Design review of a minibinder against the lactose phosphotransferase system repressor

The target was the lactose phosphotransferase system repressor from Actinomycetota, possibly a single domain of it.

Target sequence: MPKSLPEYGSVPGRRSARCGEIVGGHERLEVLIHALERRQRIVELTRESGRVSVLDLAAQLQVAQETVRRDLAELEVQGLITRVHGGALPADRIEFEGDVGSRRARNPEEKARIARRAVEEIHDAETVFLDEGSTAGYVAKALNPSHHLTVVTASVPVVLSTHAHPLITVVLLGGTVRSRSIAASGELTSRILGDLVIDVAFLGTNGISLKHGLTCPDLSVAAVKRAAIAAARRVVLVTDSTKFGLNSFASFGTIKDLDSIVTGSAAPRRTVELIRNQRVQVVLV

Starting binder: GSEAVRELFRLSQVMNEDELEEFLELYLEVVAGSTDPVDSEVLLIAAWALVEKEERGREAARAILDRVEAFLRRNPNSERFLRELAEIREIANQ

Here is the predicted structure of the unmutated complex.
Amino acid sequence: MPKSLPEYGSVPGRRSARCGEIVGGHERLEVLIHALERRQRIVELTRESGRVSVLDLAAQLQVAQETVRRDLAELEVQGLITRVHGGALPADRIEFEGDVGSRRARNPEEKARIARRAVEEIHDAETVFLDEGSTAGYVAKALNPSHHLTVVTASVPVVLSTHAHPLITVVLLGGTVRSRSIAASGELTSRILGDLVIDVAFLGTNGISLKHGLTCPDLSVAAVKRAAIAAARRVVLVTDSTKFGLNSFASFGTIKDLDSIVTGSAAPRRTVELIRNQRVQVVLV
Amino acid sequence: GSEAVRELFRLSQVMNEDELEEFLELYLEVVAGSTDPVDSEVLLIAAWALVEKEERGREAARAILDRVEAFLRRNPNSERFLRELAEIREIANQ
């Protein structure tokens, strides 16, 4: 059965027999979730309408105006809306804020360098596979082929980055879309890949180590990556330097399955040397 | 599985650090004894959202991550969850 957050308005007529009206953790959680769902709905309505009023919100959400005013005050403190007389306007904070607290942990410049170098691996390939994930997304944005190129991908972001280029034809693999990555995975995705011949596959990874090879956190994602390795004439791993020495739950390949790795110059020198000894090219950018 | 995760992503956008901490505390109580990996995913998403609330979120996270870790260690095949928690803890300690 699919699991969801606890639902508001538990079964009517059922009450705890406990004396003293003790509120359990489940009931408190349901109350919290209900208030949060209401606030999320206010944000959505504000974006859809461009402007909302306290009166209309109170009527539509069937709560007191004071409840709406408290919600708007909290949402304004968070920068999600801008309060005006009797209502609210959308705010731009979400689009500008991004992940300020994690900005230093990201490697956007390294990933951009990796992507620019990785596209050189296409050479005269007619068909490439582009994986899901941040680094492969940078590769998609860097594509500017001078000949017709078929891009095979399960990743909606990759489609969005590539579909408008006049020389690119995108083949979007179907399957169940994972909300975290907005990419398809599962048996359908892997089976379609098994029927394809791909000149070059560009894969990302969540971990690369000498002992466990290439790993990611999800079995259905690992299956797609394994299918891509099997379908491709050449396999290029695109990964930032932080993935070296990491292992995750699901193996999808060995280092020997790769033809080359494009990664940042901060990759561990000793590990790079040992990988090169396995006849796998490592390009440091 | 993925419905609870999707619902939390939506709700986390409107949660402040006090609400995220309260959510984590309540969720840990509600799912005590659970071995469902969806519960581990929900806790980790909330913990990520909490450390992204800058200094106050990092302080609150430091107070609760040991309890999240204890929950994760009771579940079989918890290595990937513990790895993700270690990343969160690193950020919380910055």

Every structure and outcome here was predicted by a computer model, and none was measured.

The first design changed binder leucine 26 to phenylalanine and valine 42 to lysine. Leu26 lay against target Arg28 and Leu29, while Val42 grazed target Leu5. Predicted affinity fell. The ring also reached target Leu32, but Lys42 found no partner, and the binder's first helix lost contacts with target Lys3 through Leu5, which may have outweighed the gain.

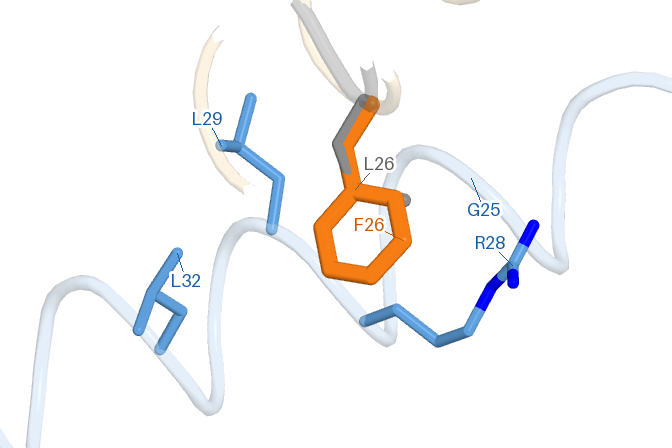
Leucine 26 to phenylalanine beside target Arg28, Leu29 and Leu32, with the old side chain gray, the new one orange and target residues blue. These views use one predicted model apiece and draw its polar contacts as dashes; some don't hold up in repeat predictions, and the text doesn't count them.

Next came glutamate 7 to leucine and arginine 80 to glutamate. Glu7, in the first helix, hydrogen-bonded to the backbone of target Leu5, and Arg80 had no steady contact. Computed binding went down. Leu7 only brushed target Glu37, and the binder shifted and lost two bonds to target Lys3, a possible source of the cost.

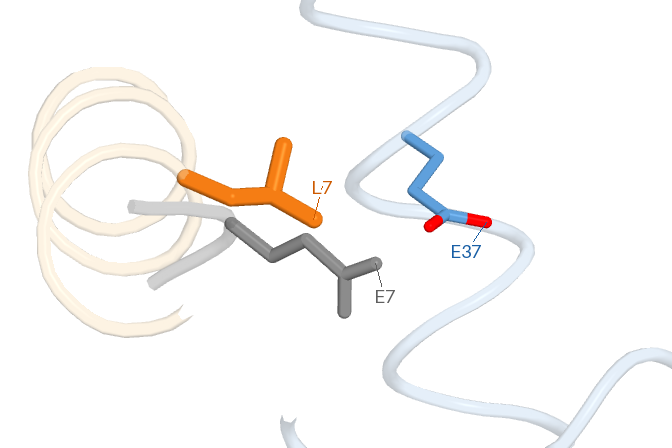
Glutamate 7 to leucine near target Glu37.

The third design changed glutamine 13 to asparagine and glutamate 19 to aspartate. Gln13 skimmed target Gln40, Gln78 and Leu80, and Glu19 formed a salt bridge with target Arg39. The modelled interface improved, and this became the incumbent, the basis for further edits. In a shifted pose, Asn13 hydrogen-bonded to the backbone of target Asn247, while Asp19 kept the bridge and met target Leu36. Shortening each side chain by one carbon perhaps allowed a closer fit with the same chemistry.

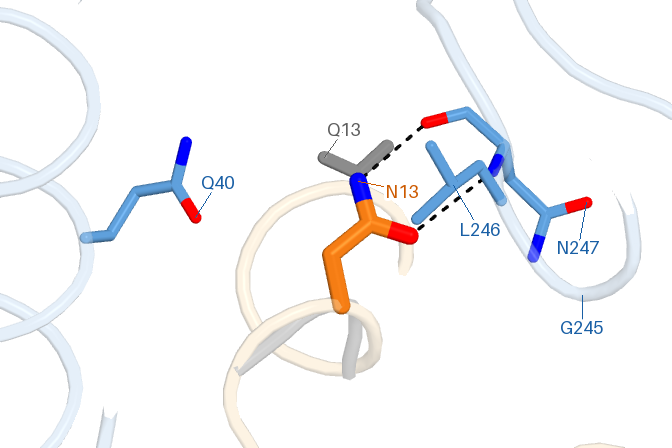
Glutamine 13 to asparagine among target Gln40, Leu246 and Asn247.

Phenylalanine 9 to alanine, valine 31 to threonine and isoleucine 45 to threonine followed. Of the old residues, only Phe9 had steady partners, target His212, Asn247 and Ser248. Predicted affinity rose, and all three edits joined the incumbent. The Ala9 backbone and binder Ser12 hydrogen-bonded to target Asn247, Thr31 met target Gly9, and Thr45 grazed target Lys211 and His212. Removing the ring may have let the first helix settle closer, though no edit was tested alone.

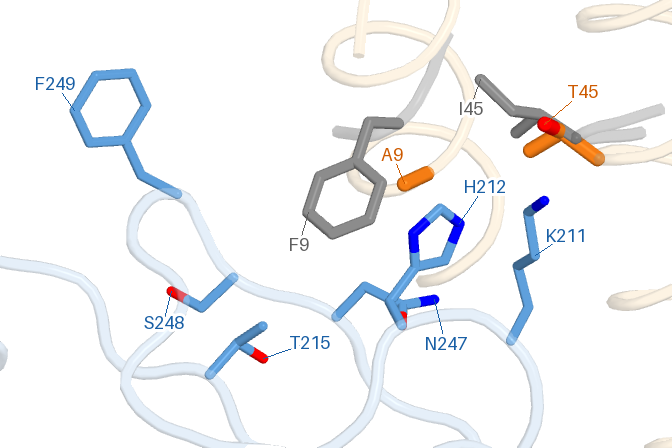
Phenylalanine 9 to alanine and isoleucine 45 to threonine near target Lys211, His212 and Asn247.

The fifth design paired methionine 15 to valine with aspartate 39 to glutamate. Met15, in the loop after the first helix, rested on target Leu36, and Asp39 brushed target Tyr8 and Gly9. The predicted effect was strongly negative. Val15 still touched that leucine, but Glu39 had no partner and binder Glu7 released target Leu5. Branched valine may have suited the loop less well than flexible methionine.

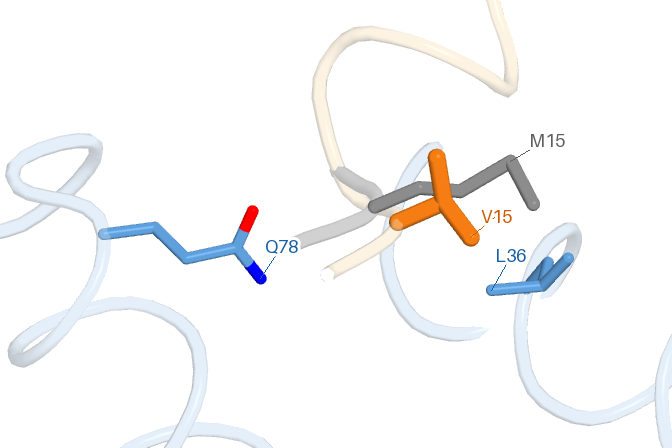
Methionine 15 to valine beside target Leu36 and Gln78.

Serine 40 to alanine, asparagine 75 to alanine and serine 78 to leucine altered binder positions with no steady target contact. By the model, this design was less likely to bind. The new residues also stayed clear of the target, so the contacts offered no explanation.

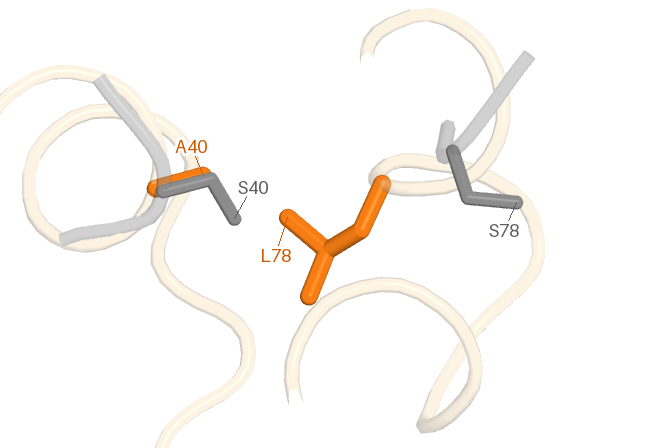
Serine 40 to alanine and serine 78 to leucine, with no target residue close enough to draw.

The seventh design combined glutamate 7 to proline, isoleucine 88 to leucine and glutamate 90 to arginine. Only Glu7 had engaged the target, at Ser4 and Leu5. Computed binding was about level, and the incumbent stayed. Pro7 gave up the hydrogen bond and merely skimmed target Tyr8, while the backbone of binder Arg10 bonded to target Gln40, possibly in compensation.

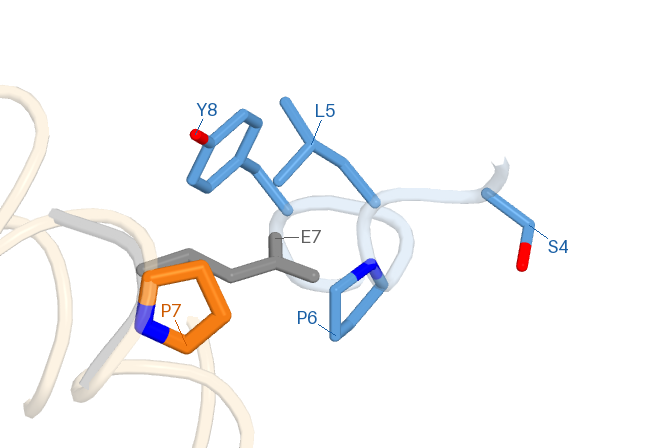
Glutamate 7 to proline near target Ser4, Leu5 and Tyr8.

Leucine 8 to valine was then tried with asparagine 75 to alanine. Leu8 leaned on target Leu5, and Asn75 lay outside the interface. The modelled interface deteriorated. Val8 kept its partner, but binder Ala9 lost target His212 and binder Tyr27 lost target Leu29. Valine's shorter reach and weaker helix preference may have contributed.

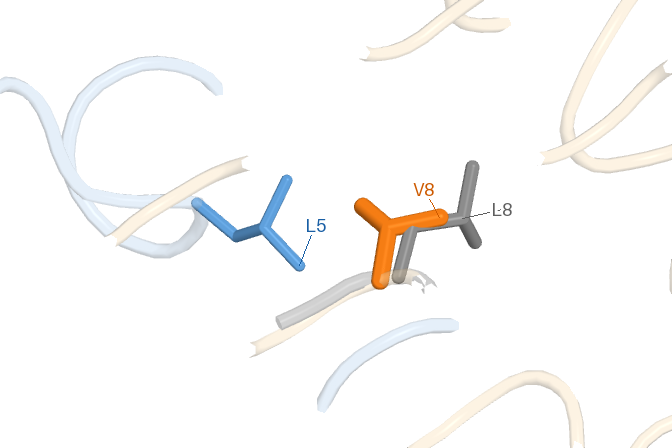
Leucine 8 to valine beside target Leu5.

The ninth design changed asparagine 13 to arginine, tryptophan 48 to arginine and glutamate 54 to methionine. Asn13 contacted target Leu246 and Asn247, Trp48 covered target Leu210 and Lys211, and Glu54 met target Pro268. Predicted affinity dropped. The binder shifted, and none of the replacements held a firm contact. Long, charged arginine probably could reproduce neither asparagine's close hydrogen bond nor tryptophan's broad packing face.

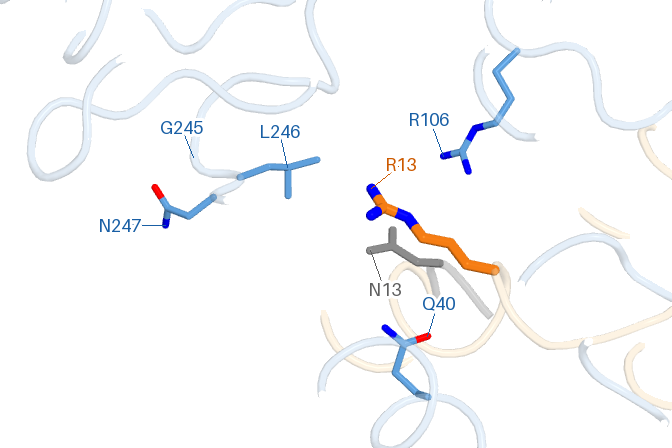
Asparagine 13 to arginine near target Gln40, Leu246 and Asn247.

Leucine 11 to glutamate came with asparagine 13 to aspartate. Leu11 sat against target Leu36 and Glu37, and Asn13 bonded to the target's Asn247 backbone. Computed binding went down sharply. The model could not place the binder reliably, leaving no contacts to read. Plausibly Glu11 repelled target Glu37, while aspartate lacked asparagine's hydrogen-bond donor.

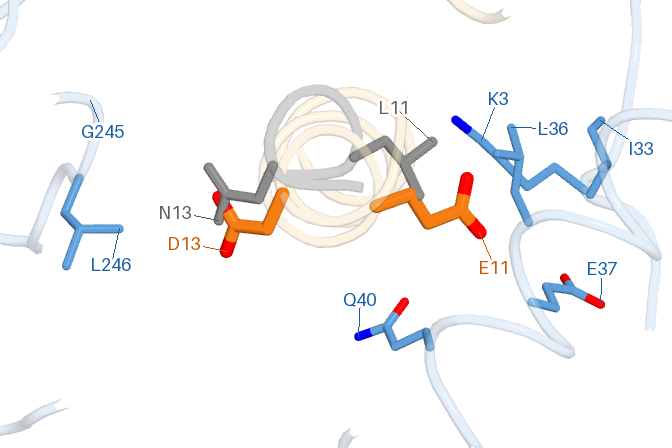
Leucine 11 to glutamate and asparagine 13 to aspartate with target Leu36, Glu37 and Leu246.

The eleventh design changed leucine 8 to serine and arginine 58 to alanine, which had touched target Leu5 and Arg270 respectively. The predicted effect was negative. Ser8 lost its contact and Ala58 hardly reached the arginine, suggesting that lost packing outweighed any relief from separating two positive charges.

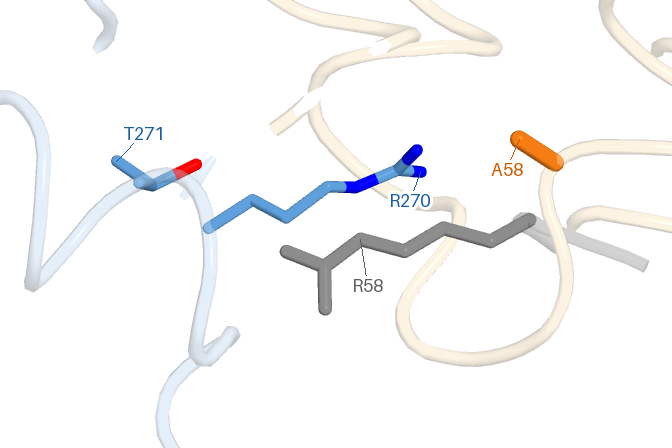
Arginine 58 to alanine near target Arg270 and Thr271.

Glutamate 7 to isoleucine was paired with glutamate 90 to tyrosine. Glu7 lay on target Ser4 and Leu5, whereas Glu90 had no partner. Binding became less likely, by the model. Ile7 only grazed target Leu5, and Tyr90 target Leu274. Because the proline design had also lacked Glu7's hydrogen bond, its loss alone was an incomplete explanation.

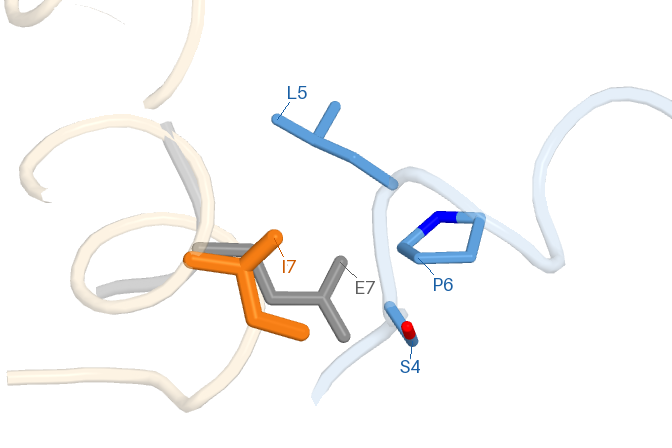
Glutamate 7 to isoleucine beside target Ser4, Leu5 and Pro6.

The thirteenth design changed glutamate 29 to serine and glutamate 84 to isoleucine. Glu29 skimmed target Gly25 and Arg28, and Glu84, in the fifth helix, formed a salt bridge with target Lys211. Predicted affinity fell. Ile84 made no steady contact, and the shifted binder lost contacts with target His212, Leu246 and Asn247. The bridge may have helped hold that side in place.

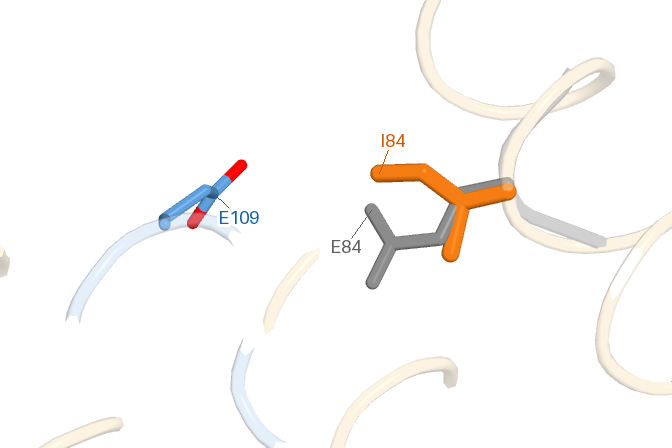
Glutamate 84 to isoleucine with target Glu109.

Methionine 15 to phenylalanine and glutamate 22 to aspartate replaced residues resting on target Leu36 and Leu32 respectively. The modelled interface deteriorated badly. Phe15 kept its partner, Asp22 scarcely reached its own, and binder Glu7 lost its hydrogen bond and neared the like-charged target Glu37. As with valine, touching the leucine was apparently insufficient, so shape may have mattered at position 15.

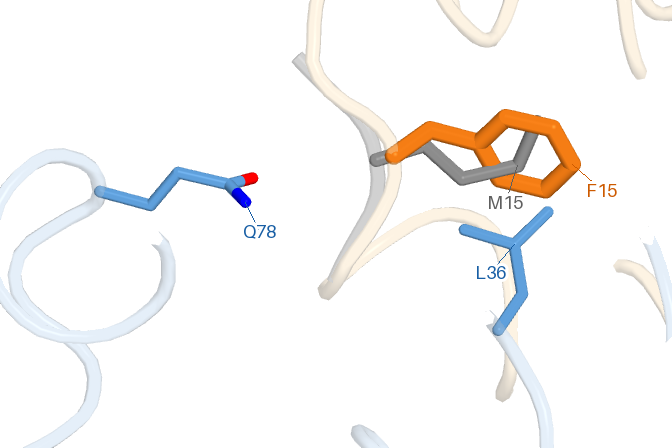
Methionine 15 to phenylalanine beside target Leu36 and Gln78.

The fifteenth design combined valine 14 to alanine, methionine 15 to glutamine and glutamate 29 to glutamine. Val14 nestled among target Leu36, Arg39, Gln40, Leu75 and Leu80, Met15 shared that Leu36, and Glu29 was peripheral. The model rated binding far less likely. No dependable pose emerged, probably because a smaller residue and a more polar one together weakened a hydrophobic anchor.

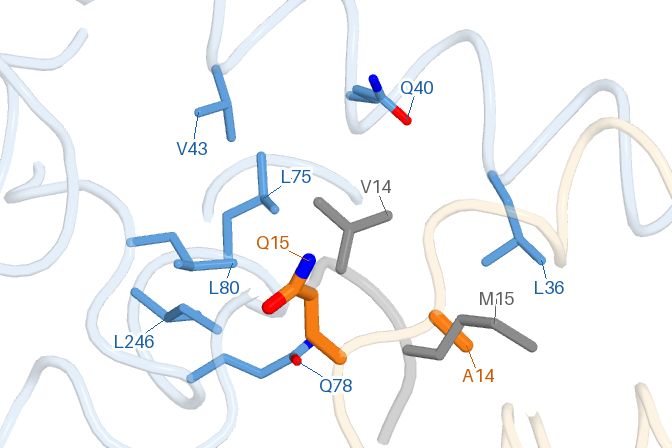
Valine 14 to alanine and methionine 15 to glutamine among target Leu36, Leu75 and Leu80.

Alanine 4 to proline accompanied glutamate 7 to glutamine. Ala4 touched target Tyr8, and Glu7 target Ser4 and Leu5. Predicted affinity was essentially unchanged, so the incumbent remained. Pro4 lay along target Lys3 through Leu5, and Gln7 kept the backbone hydrogen bond and added one to target Glu37. These extra contacts apparently added little.

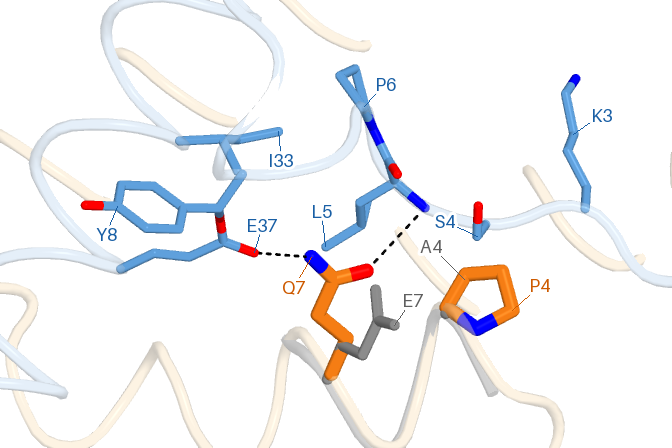
Alanine 4 to proline and glutamate 7 to glutamine near target Lys3, Leu5 and Glu37.

The seventeenth design changed alanine 9 to phenylalanine and threonine 45 to isoleucine, both reversions, and isoleucine 91 to alanine. Ala9 contacted target His212 and Asn247, Thr45 grazed target Lys211 and His212, and Ile91 rested on target Leu274. Computed binding went down. Phe9 regained target Ser248 but lost the backbone bond to target Asn247, consistent with a preference for a small residue, although Ala91's weakened packing could also have been responsible.

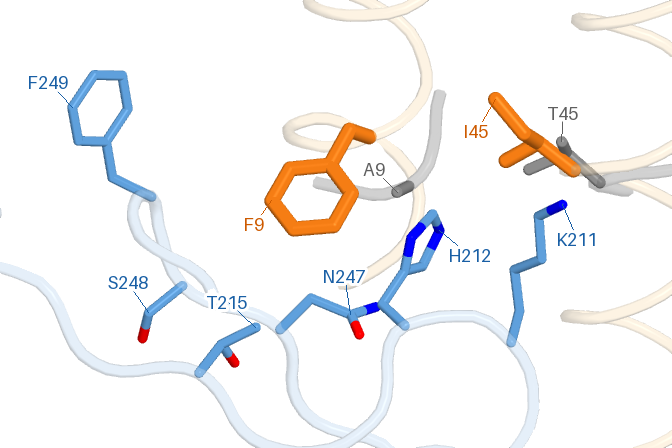
Alanine 9 to phenylalanine and threonine 45 to isoleucine near target His212, Asn247 and Ser248.

The best design overall was the fourth, with predicted binding far above the start. It carried phenylalanine 9 to alanine, glutamine 13 to asparagine, glutamate 19 to aspartate, valine 31 to threonine and isoleucine 45 to threonine.

Final binder: GSEAVRELARLSNVMNEDDLEEFLELYLEVTAGSTDPVDSEVLLTAAWALVEKEERGREAARAILDRVEAFLRRNPNSERFLRELAEIREIANQ

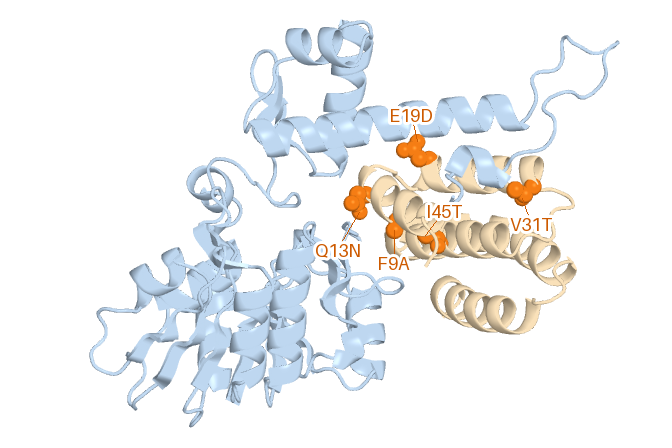
The whole final complex, with the target pale blue, the binder pale orange and side chains that differ from the start as orange spheres.

Since edits always came in groups, preferences at single positions remained inferences. The predictions favored hydrophobic binder Leu11, Val14 and Met15 around target Leu36, with Leu8 on target Leu5 and the second helix covering target Leu29 and Leu32. Near target Asn247 they favored a small residue at binder position 9 and a short, neutral hydrogen-bond donor at 13. Acidic binder Asp19 and Glu84 suited target Arg39 and Lys211, and binder Trp48 supplied a broad face for target Leu210. Binder position 7 tolerated glutamine or proline, but designs with leucine or isoleucine there fared worse. The predictions weighed most heavily against making binder positions 11 and 13 acidic, and against designs that shrank Val14 or replaced Met15.